Client: The target is an anti-sigma factor antagonist from the Terrabacteria group: MTAATTRRERDADRPGSATAATGDRTMEIVIEPQNDGTAVVSLDGRLDFVTAGAVRQRIVETIKDGHEKLVVDLVSVPFIDSSGLGALIGGLKAARSAGGDLRIARVPEQTKVVLALTTLDRVFTAYPSVDDAMTGYAS

The starting binder is: SREEVIEIIKRVAKKHGLDVKKLGPAALSVFADYLLEQGATSPEELERMIVEKLREIFSRNYKNPAFAEFFGVDLQ

Predicted starting complex, target first:
């Protein structure tokens, strides 16, 4: 009785389920450090005034951890505002100050228009895939 | 204000044959904030900046179907 209950309760602690319920409220930020000082920053959610500070901080922390060559994957970012752009600009400046760079990948079409409207399409190098953005670093 | 600049953007774009409705409120807000940061202080200066920016973007991107779709322009 007790042993069977303990075994079933262990299975009831599914970690993945809790993430789904929590992640819907903010931004999910996944940092995948690579060898050679690069990292992929995958963002899932709105990059706006609510989330921009956290995104900027995670990027800065990643750079401080020795990964100054960044690729930010925007495929799951359906919305970006001025604060979100500010976080990306701040991240770019921090990466370049550390001797690296910040590239963006899989940029939604609406976001490409936003970048053009603000002349930021001349500041950020946008890549059709994360792999394309990483190749430029490795080479 | 941002809201006032957004209305000016809509009016100026339409005056020049562009429809910015498909940009959505986020893109319009970002463009408005950008224009305010550039230091536009009068409606005439703001209109000039909007026209110049839209012409620049359109000139660079008129072959891009996504940009034509967002501005409601169908160049043949």
């Amino acid at each position: 009785m007790t042993a069977a209950t303990t075994r079933r309760e262990r299975d009831a602690d599914r970690p993945g389920s809790a993430t789904a319920a929590t992640g819907d409220r903010t931004m999910e930020i996944v940092i995948e450090p690579q060898n050679d000082g690069t990292a992929v920053v995958s963002l899932d959610g709105r990059l706006d005034f609510v989330t921009a500070g956290a995104v900027r901080q995670r990027i800065v922390e990643t750079i401080k951890d020795g990964h100054e060559k960044l690729v930010v994957d925007l495929v799951s970012v359906p919305f970006i505002d001025s604060s979100g752009l500010g976080a990306l600009i701040g991240g770019l400046k921090a990466a370049r100050s550390a001797g690296g760079d910040l590239r963006i990948a899989r940029v939604p079409e609406q976001t490409k228009v936003v970048l053009a409207l603000t002349t930021l399409d001349r500041v950020f190098t946008a890549y059709p895939s994360v792999d394309d953005a990483m190749t430029g670093y490795a080479s | 204000s941002r809201e006032e600049v957004i209305e000016i953007i809509k009016r100026v774009a339409k005056k020049h044959g562009l429809d910015v409705k498909k940009l959505g409120p986020a893109a319009l807000s970002v463009f408005a904030d950008y224009l305010l940061e550039q230091g536009a202080t009068s409606p005439e200066e703001l209109e000039r900046m909007i026209v110049e920016k839209l012409r620049e973007i359109f000139s660079r991107n008129y072959k891009n179907p996504a940009f034509a779709e967002f501005f409601g322009v169908d160049l043949q």

Consultant: Every structure and outcome here comes from computational prediction, not from measurement.

Client: The first trial is I57T/F70H. Binder Ile57 rests against target Ala116 and Leu117, and binder Phe70 against target Glu109, Gln110 and Val113. What happens?

Consultant: Predicted affinity holds about level, so the starting design remains the current lead. Thr57 keeps both contacts, while His70 only grazes Gln110, suggesting that the phenyl ring contributes little.

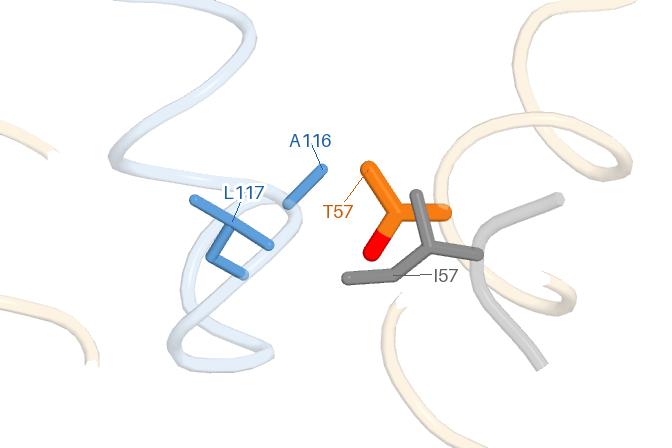
I57T beside target Ala116 and Leu117, with the old side chain gray, the new one orange and target residues blue. Only one of the repeated predictions is pictured each time, with dashes for its possible hydrogen bonds; a bond that most other predictions lack is treated as absent in the text.

Client: What about V30I/Y34L/R60E? Binder Val30 touches target Asp81 and Val114, binder Tyr34 meets target Thr118 and hydrogen-bonds to Thr119, and binder Arg60 forms a salt bridge with target Asp121, near Arg122.

Consultant: Predicted affinity falls. The binder cannot be placed reliably, so contacts offer no explanation, though an acid facing Asp121 could be repelled.

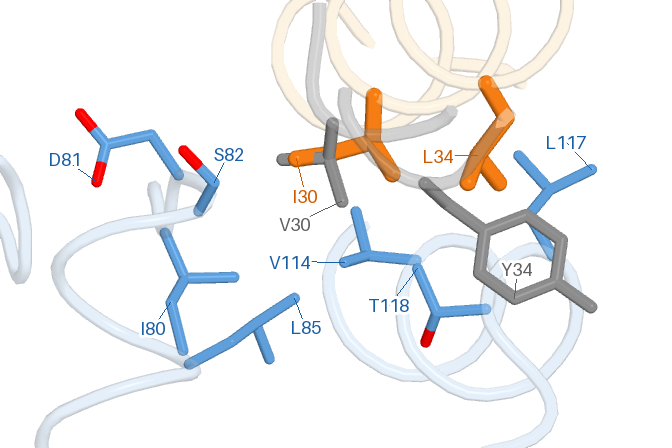
V30I and Y34L with target Asp81, Val114 and Thr118.

Client: L23M/Y34E/R60D changes two of those positions again, plus binder Leu23, which touches target Val113 and Leu117 and makes a backbone hydrogen bond to Gln110.

Consultant: This lowers predicted affinity and leaves the binding geometry uncertain. Replacing Arg60 with an acid is again a possible cause.

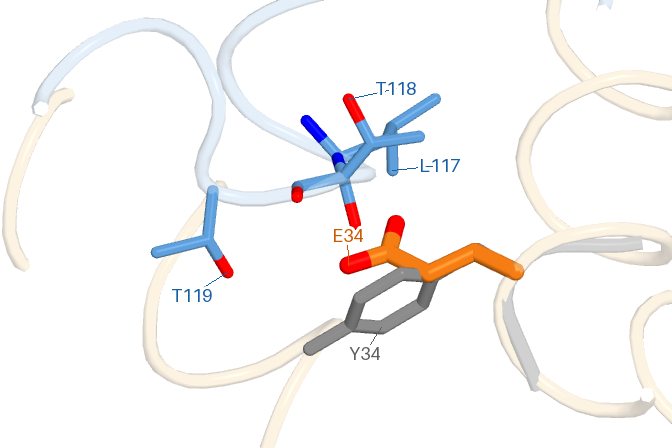
Y34E, overlaid on the earlier design's pose, near target Thr118 and Thr119.

Client: And A27V/F70M? Binder Ala27 only brushes target Gln110, Val114 and Leu117, while binder Phe70 has its original contacts.

Consultant: Predicted affinity is essentially unchanged, and neither edit is kept. Val27 settles against Val114, and Met70 retains target Gln110 and Val113 but loses Glu109. These differences may be minor or may cancel.

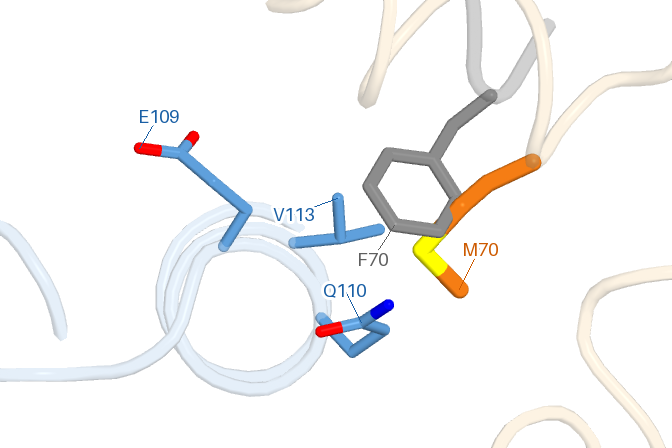
F70M beside target Glu109, Gln110 and Val113.

Client: Next is A26N/E52R. Ala26, in the binder's second helix, touches target Phe79; Glu52, in its third, has no lasting target contact.

Consultant: Predicted affinity rises, making this the current lead. Asn26 stays against Phe79 and adds a hydrogen bond to the backbone of target Ile80. Arg52 finds no partner, so the new amide is the likelier contributor, although the edits are not separated.

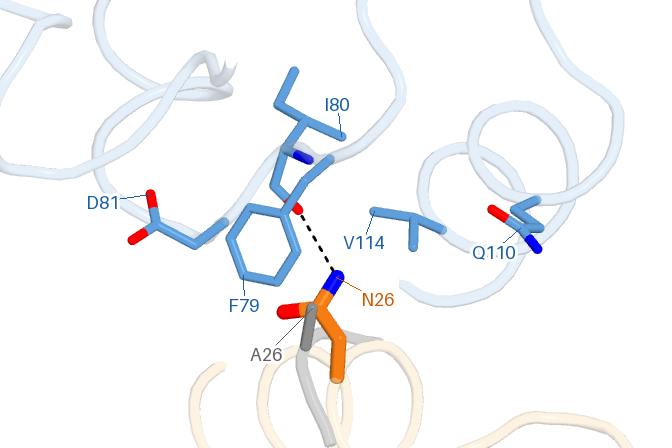
A26N beside target Phe79 and Ile80.

Client: How does F31E/K53L/F71L fare? Binder Phe31 and Lys53 both touch target Leu117, and the lysine hydrogen-bonds to target Thr119. Binder Phe71 has no regular contact.

Consultant: There is a large fall in predicted affinity, with no dependable arrangement of the complex. A charge beside hydrophobic Leu117 may be costly, and leucine's side chain cannot replace the hydrogen bond.

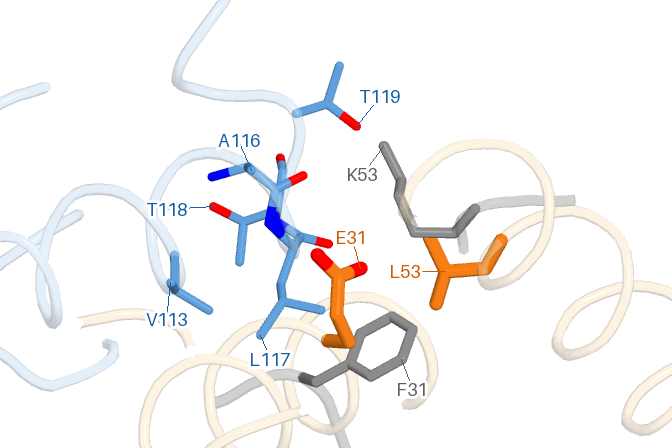
K53L and F31E, overlaid on the earlier design's pose, near target Leu117 and Thr119.

Client: K53R/N64L/F70D changes that lysine too. In the binder's loop, Asn64 has no stable contact, and Phe70 now touches only target Val113.

Consultant: Predicted affinity rises, and all three edits carry forward. Arg53 hydrogen-bonds to the backbone of target Ala116 and lies against Thr119. Leu64 skims Val113, and Asp70 disengages. Binder Tyr62 now reaches target Lys112 and Val113, and binder Lys63 meets target Glu109, although binder Tyr34 loses its hydrogen bond. Both arginine's reach and the rearranged loop contacts could help.

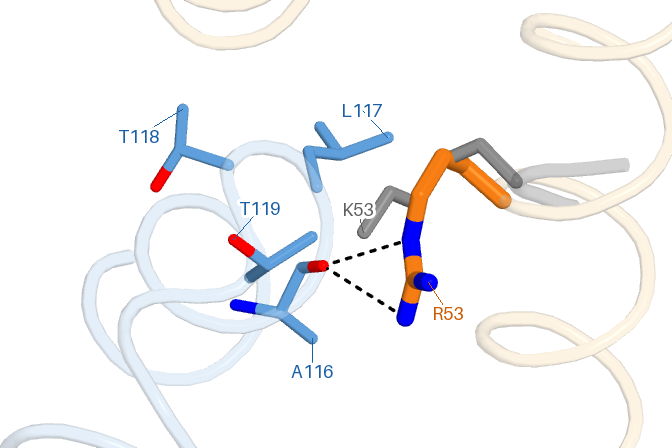
K53R beside target Ala116 and Thr119.

Client: What of Y34F/I57V? Binder Tyr34 still touches target Thr118, and binder Ile57 touches target Ala116 and Leu117.

Consultant: The pair raises predicted affinity and becomes the current lead. Both smaller residues keep the same partners, so contacts do not explain the gain. Perhaps removing a hydroxyl that no longer bonds to the target reduces the cost of shedding water.

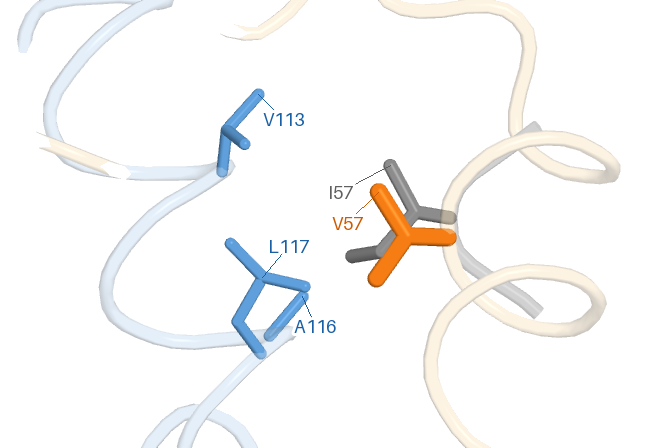
I57V beside target Ala116 and Leu117.

Client: F34Y/S59E restores that hydroxyl beside target Thr118 and changes binder Ser59, which has no consistent contact.

Consultant: Predicted affinity falls sharply. Tyr34 still meets Thr118 and Glu59 remains unengaged, but binder Tyr62 loses target Lys112, Val113 and Ala116. The damage may therefore be indirect, through the loop.

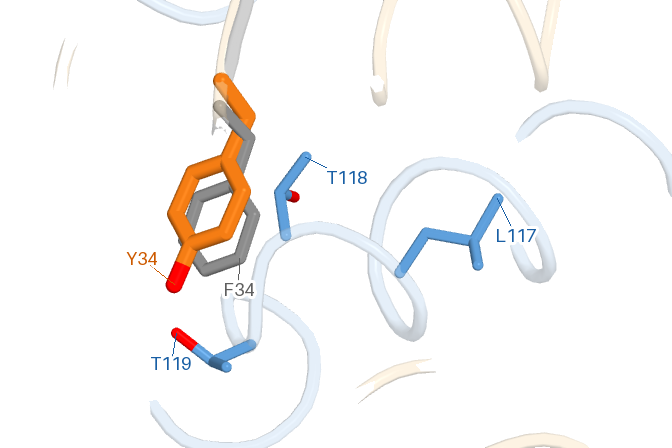
F34Y near target Leu117, Thr118 and Thr119.

Client: And N26Y/Y62D/F67Q? Binder Asn26 holds target Phe79 and Ile80, binder Tyr62 covers target Lys112, Val113 and Ala116, and binder Phe67 touches target Gln110.

Consultant: The fall in predicted affinity is large. Tyr26 keeps Phe79 without the Ile80 bond, Asp62 and Gln67 make no lasting contact, and binder Lys63 loses its backbone hydrogen bond to target Glu109. Losses in both regions probably add up.

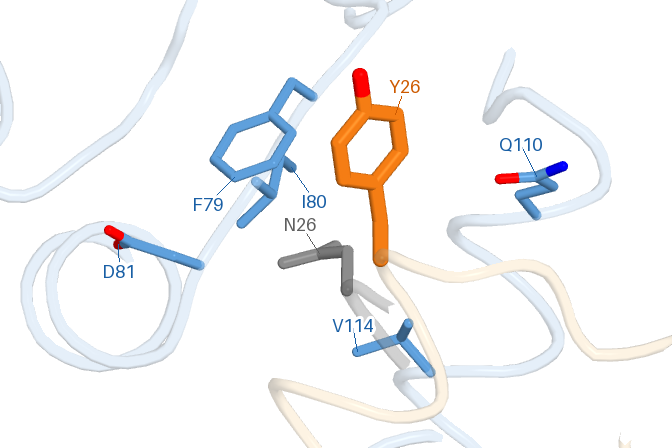
N26Y beside target Phe79 and Ile80.

Client: In V30E/F67H, binder Val30 starts against target Asp81 and Val114, and binder Phe67 against target Gln110. What follows?

Consultant: Predicted affinity falls steeply. Glu30 keeps those neighbours and bonds to the backbone of target Ser82, but binder Asp33 loses its hold on that serine, and His67 lets go. An acid between acidic Asp81 and nonpolar Val114 plausibly costs more than the new bond returns.

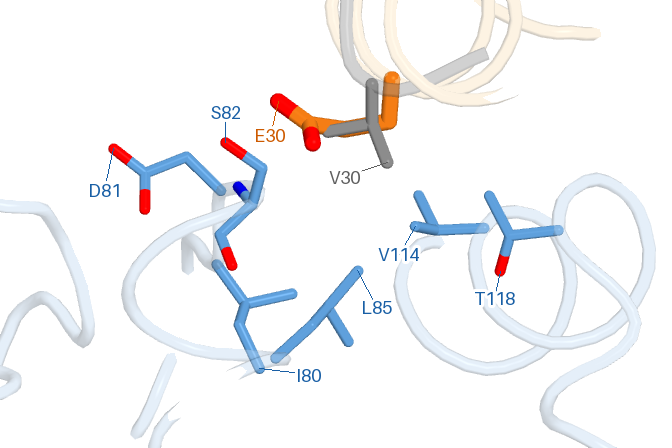
V30E among target Asp81, Ser82 and Val114.

Client: F34Y/Y62P/A66P alters the ring at target Thr118, the ring over target Lys112, Val113 and Ala116, and binder Ala66, now without a partner.

Consultant: Predicted affinity falls. Tyr34 retains Thr118, neither proline engages the target, and binder Lys63 loses its bond to target Glu109. Proline removes the aromatic surface at position 62 and may constrain the loop unfavorably.

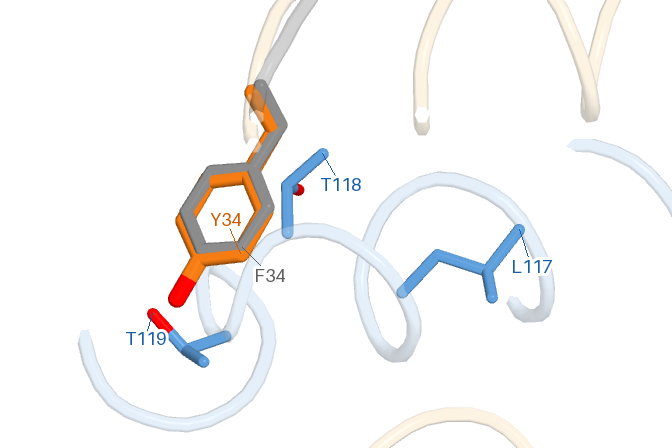
F34Y with target Leu117, Thr118 and Thr119.

Client: What does F31H/Y62F/F67I do? Binder Phe31 touches target Leu117, while binder Tyr62 and Phe67 sit along the target helix from Gln110 to Ala116.

Consultant: It lowers predicted affinity greatly, leaving no trustworthy placement. Polar histidine may suit Leu117 poorly, but this trial cannot show whether Tyr62 needs its hydroxyl.

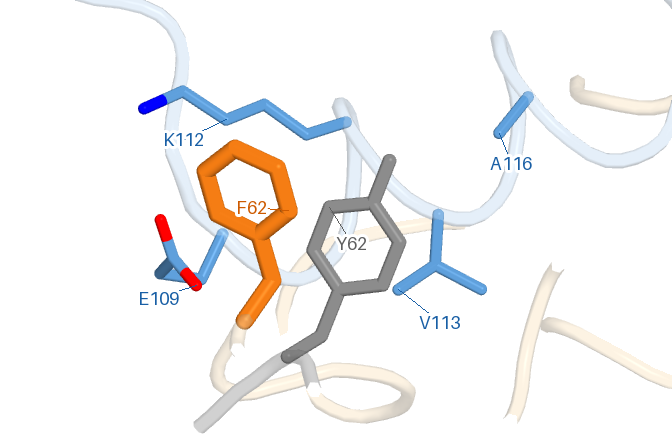
Y62F, overlaid on the earlier design's pose, near target Lys112, Val113 and Ala116.

Client: Consider N26K/L64M. Binder Asn26 engages target Phe79 and Ile80, and in the current lead Leu64 lies against target Glu109, Gln110 and Val113.

Consultant: Predicted affinity falls a long way, and the binder shifts. Lys26 keeps Phe79 but loses the backbone bond and brings positive charge near target Arg46, while Met64 loses the leucine's contacts. Either change could be responsible.

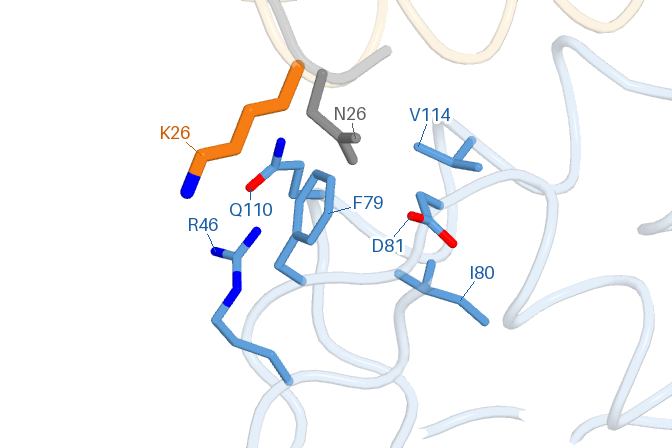
N26K near target Arg46, Phe79 and Ile80.

Client: N26V/R60E replaces the same asparagine, along with the binder arginine paired with target Asp121.

Consultant: Again predicted affinity falls heavily. Val26 touches target Phe79 but cannot supply the hydrogen bond, and Glu60 loses the salt bridge. The binder moves and its loop contacts loosen, suggesting that these polar links help position it.

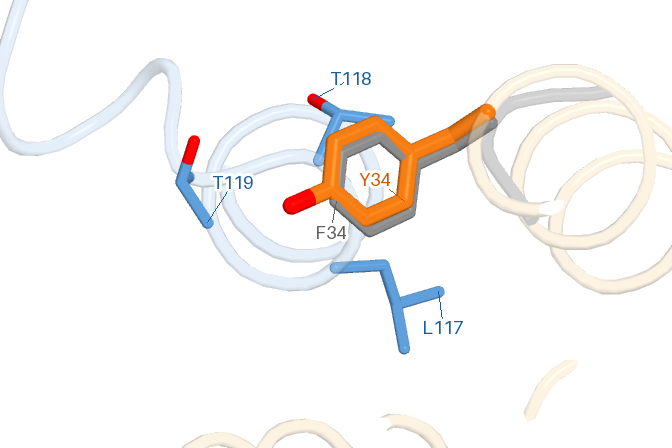
F34Y beside target Leu117, Thr118 and Thr119.

Client: Before moving on, take those last questions in order: the F34Y/Y62P trial precedes N26V/R60E. Binder Phe34 touches target Thr118, and binder Tyr62 covers target Lys112, Val113 and Ala116.

Consultant: With F34Y/Y62P, predicted affinity falls. Tyr34 keeps Thr118, Pro62 disengages, and binder Lys63 loses its bond to target Glu109, so A66P is not needed for that loss. N26V/R60E, made from the same current lead, gives the larger fall.

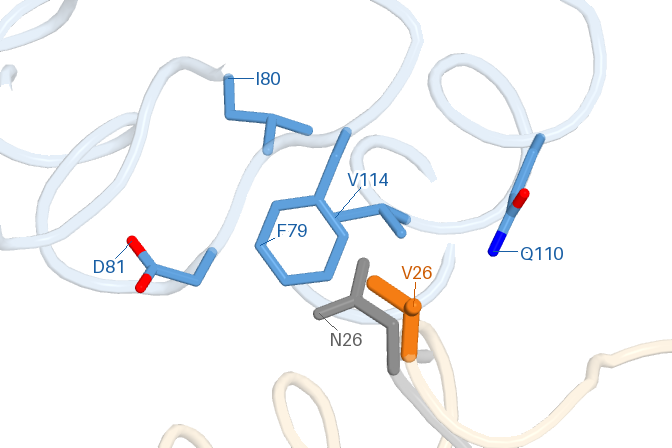
N26V beside target Phe79 and Ile80.

Client: And F31L/R53H/L64R? Binder Phe31 meets target Leu117, binder Arg53 holds target Ala116 and Thr119, and binder Leu64 touches target Glu109, Gln110 and Val113.

Consultant: Predicted affinity falls sharply. Leu31 keeps Leu117, but His53 only touches target Thr118, and Arg64 and binder Tyr62 disengage as the binder shifts. Histidine may be too short for the backbone bond, and arginine too polar for Val113.

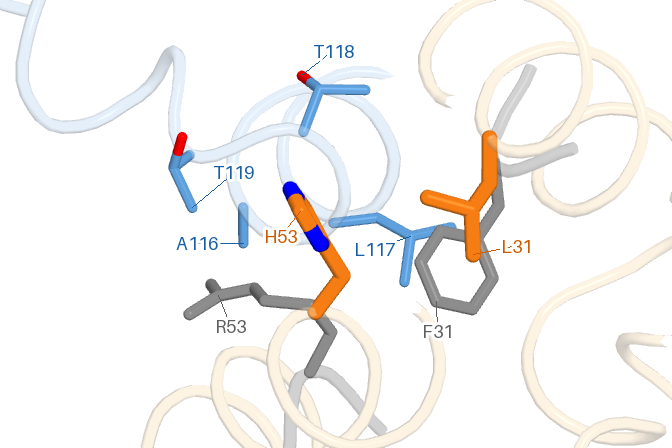
R53H and F31L near target Ala116, Leu117 and Thr118.

Client: Which design is best overall?

Consultant: The one carrying A26N/Y34F/E52R/K53R/I57V/N64L/F70D, with a confidently modelled interface and predicted affinity far above the start: SREEVIEIIKRVAKKHGLDVKKLGPNALSVFADFLLEQGATSPEELERMIVRRLREVFSRNYKLPAFAEDFGVDLQ

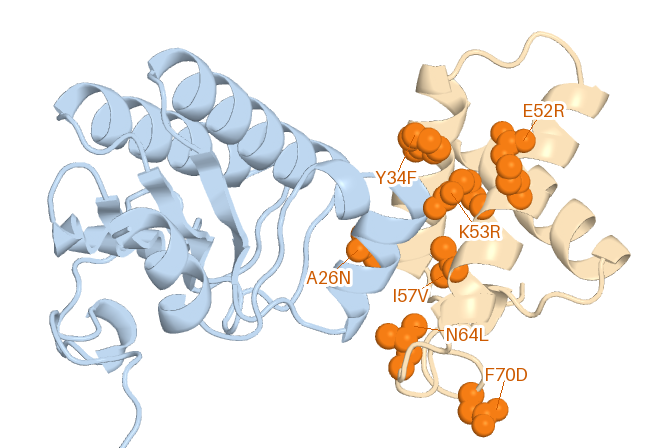
The final complex, with the target pale blue, the binder pale orange and side chains that differ from the start as orange spheres.

Client: What does this target want from a binder?

Consultant: The predictions favor nonpolar side chains at binder positions 23, 30, 31, 34 and 57, covering target Val114, Ala116, Leu117 and Thr118, with binder Tyr62 and Leu64 around target Val113. Polar links frame that patch, running from binder to target: Asn26 to the Ile80 backbone, Asp33 to Ser82, Arg53 to the Ala116 backbone, Arg60 to Asp121, and Lys63 through a backbone bond to Glu109.

They disfavor variants with acids at binder positions 30, 31 or 60, a restored hydroxyl at 34, or replacements for Asn26, Tyr62 or Leu64. Because the edits come in groups, each individual preference remains an inference.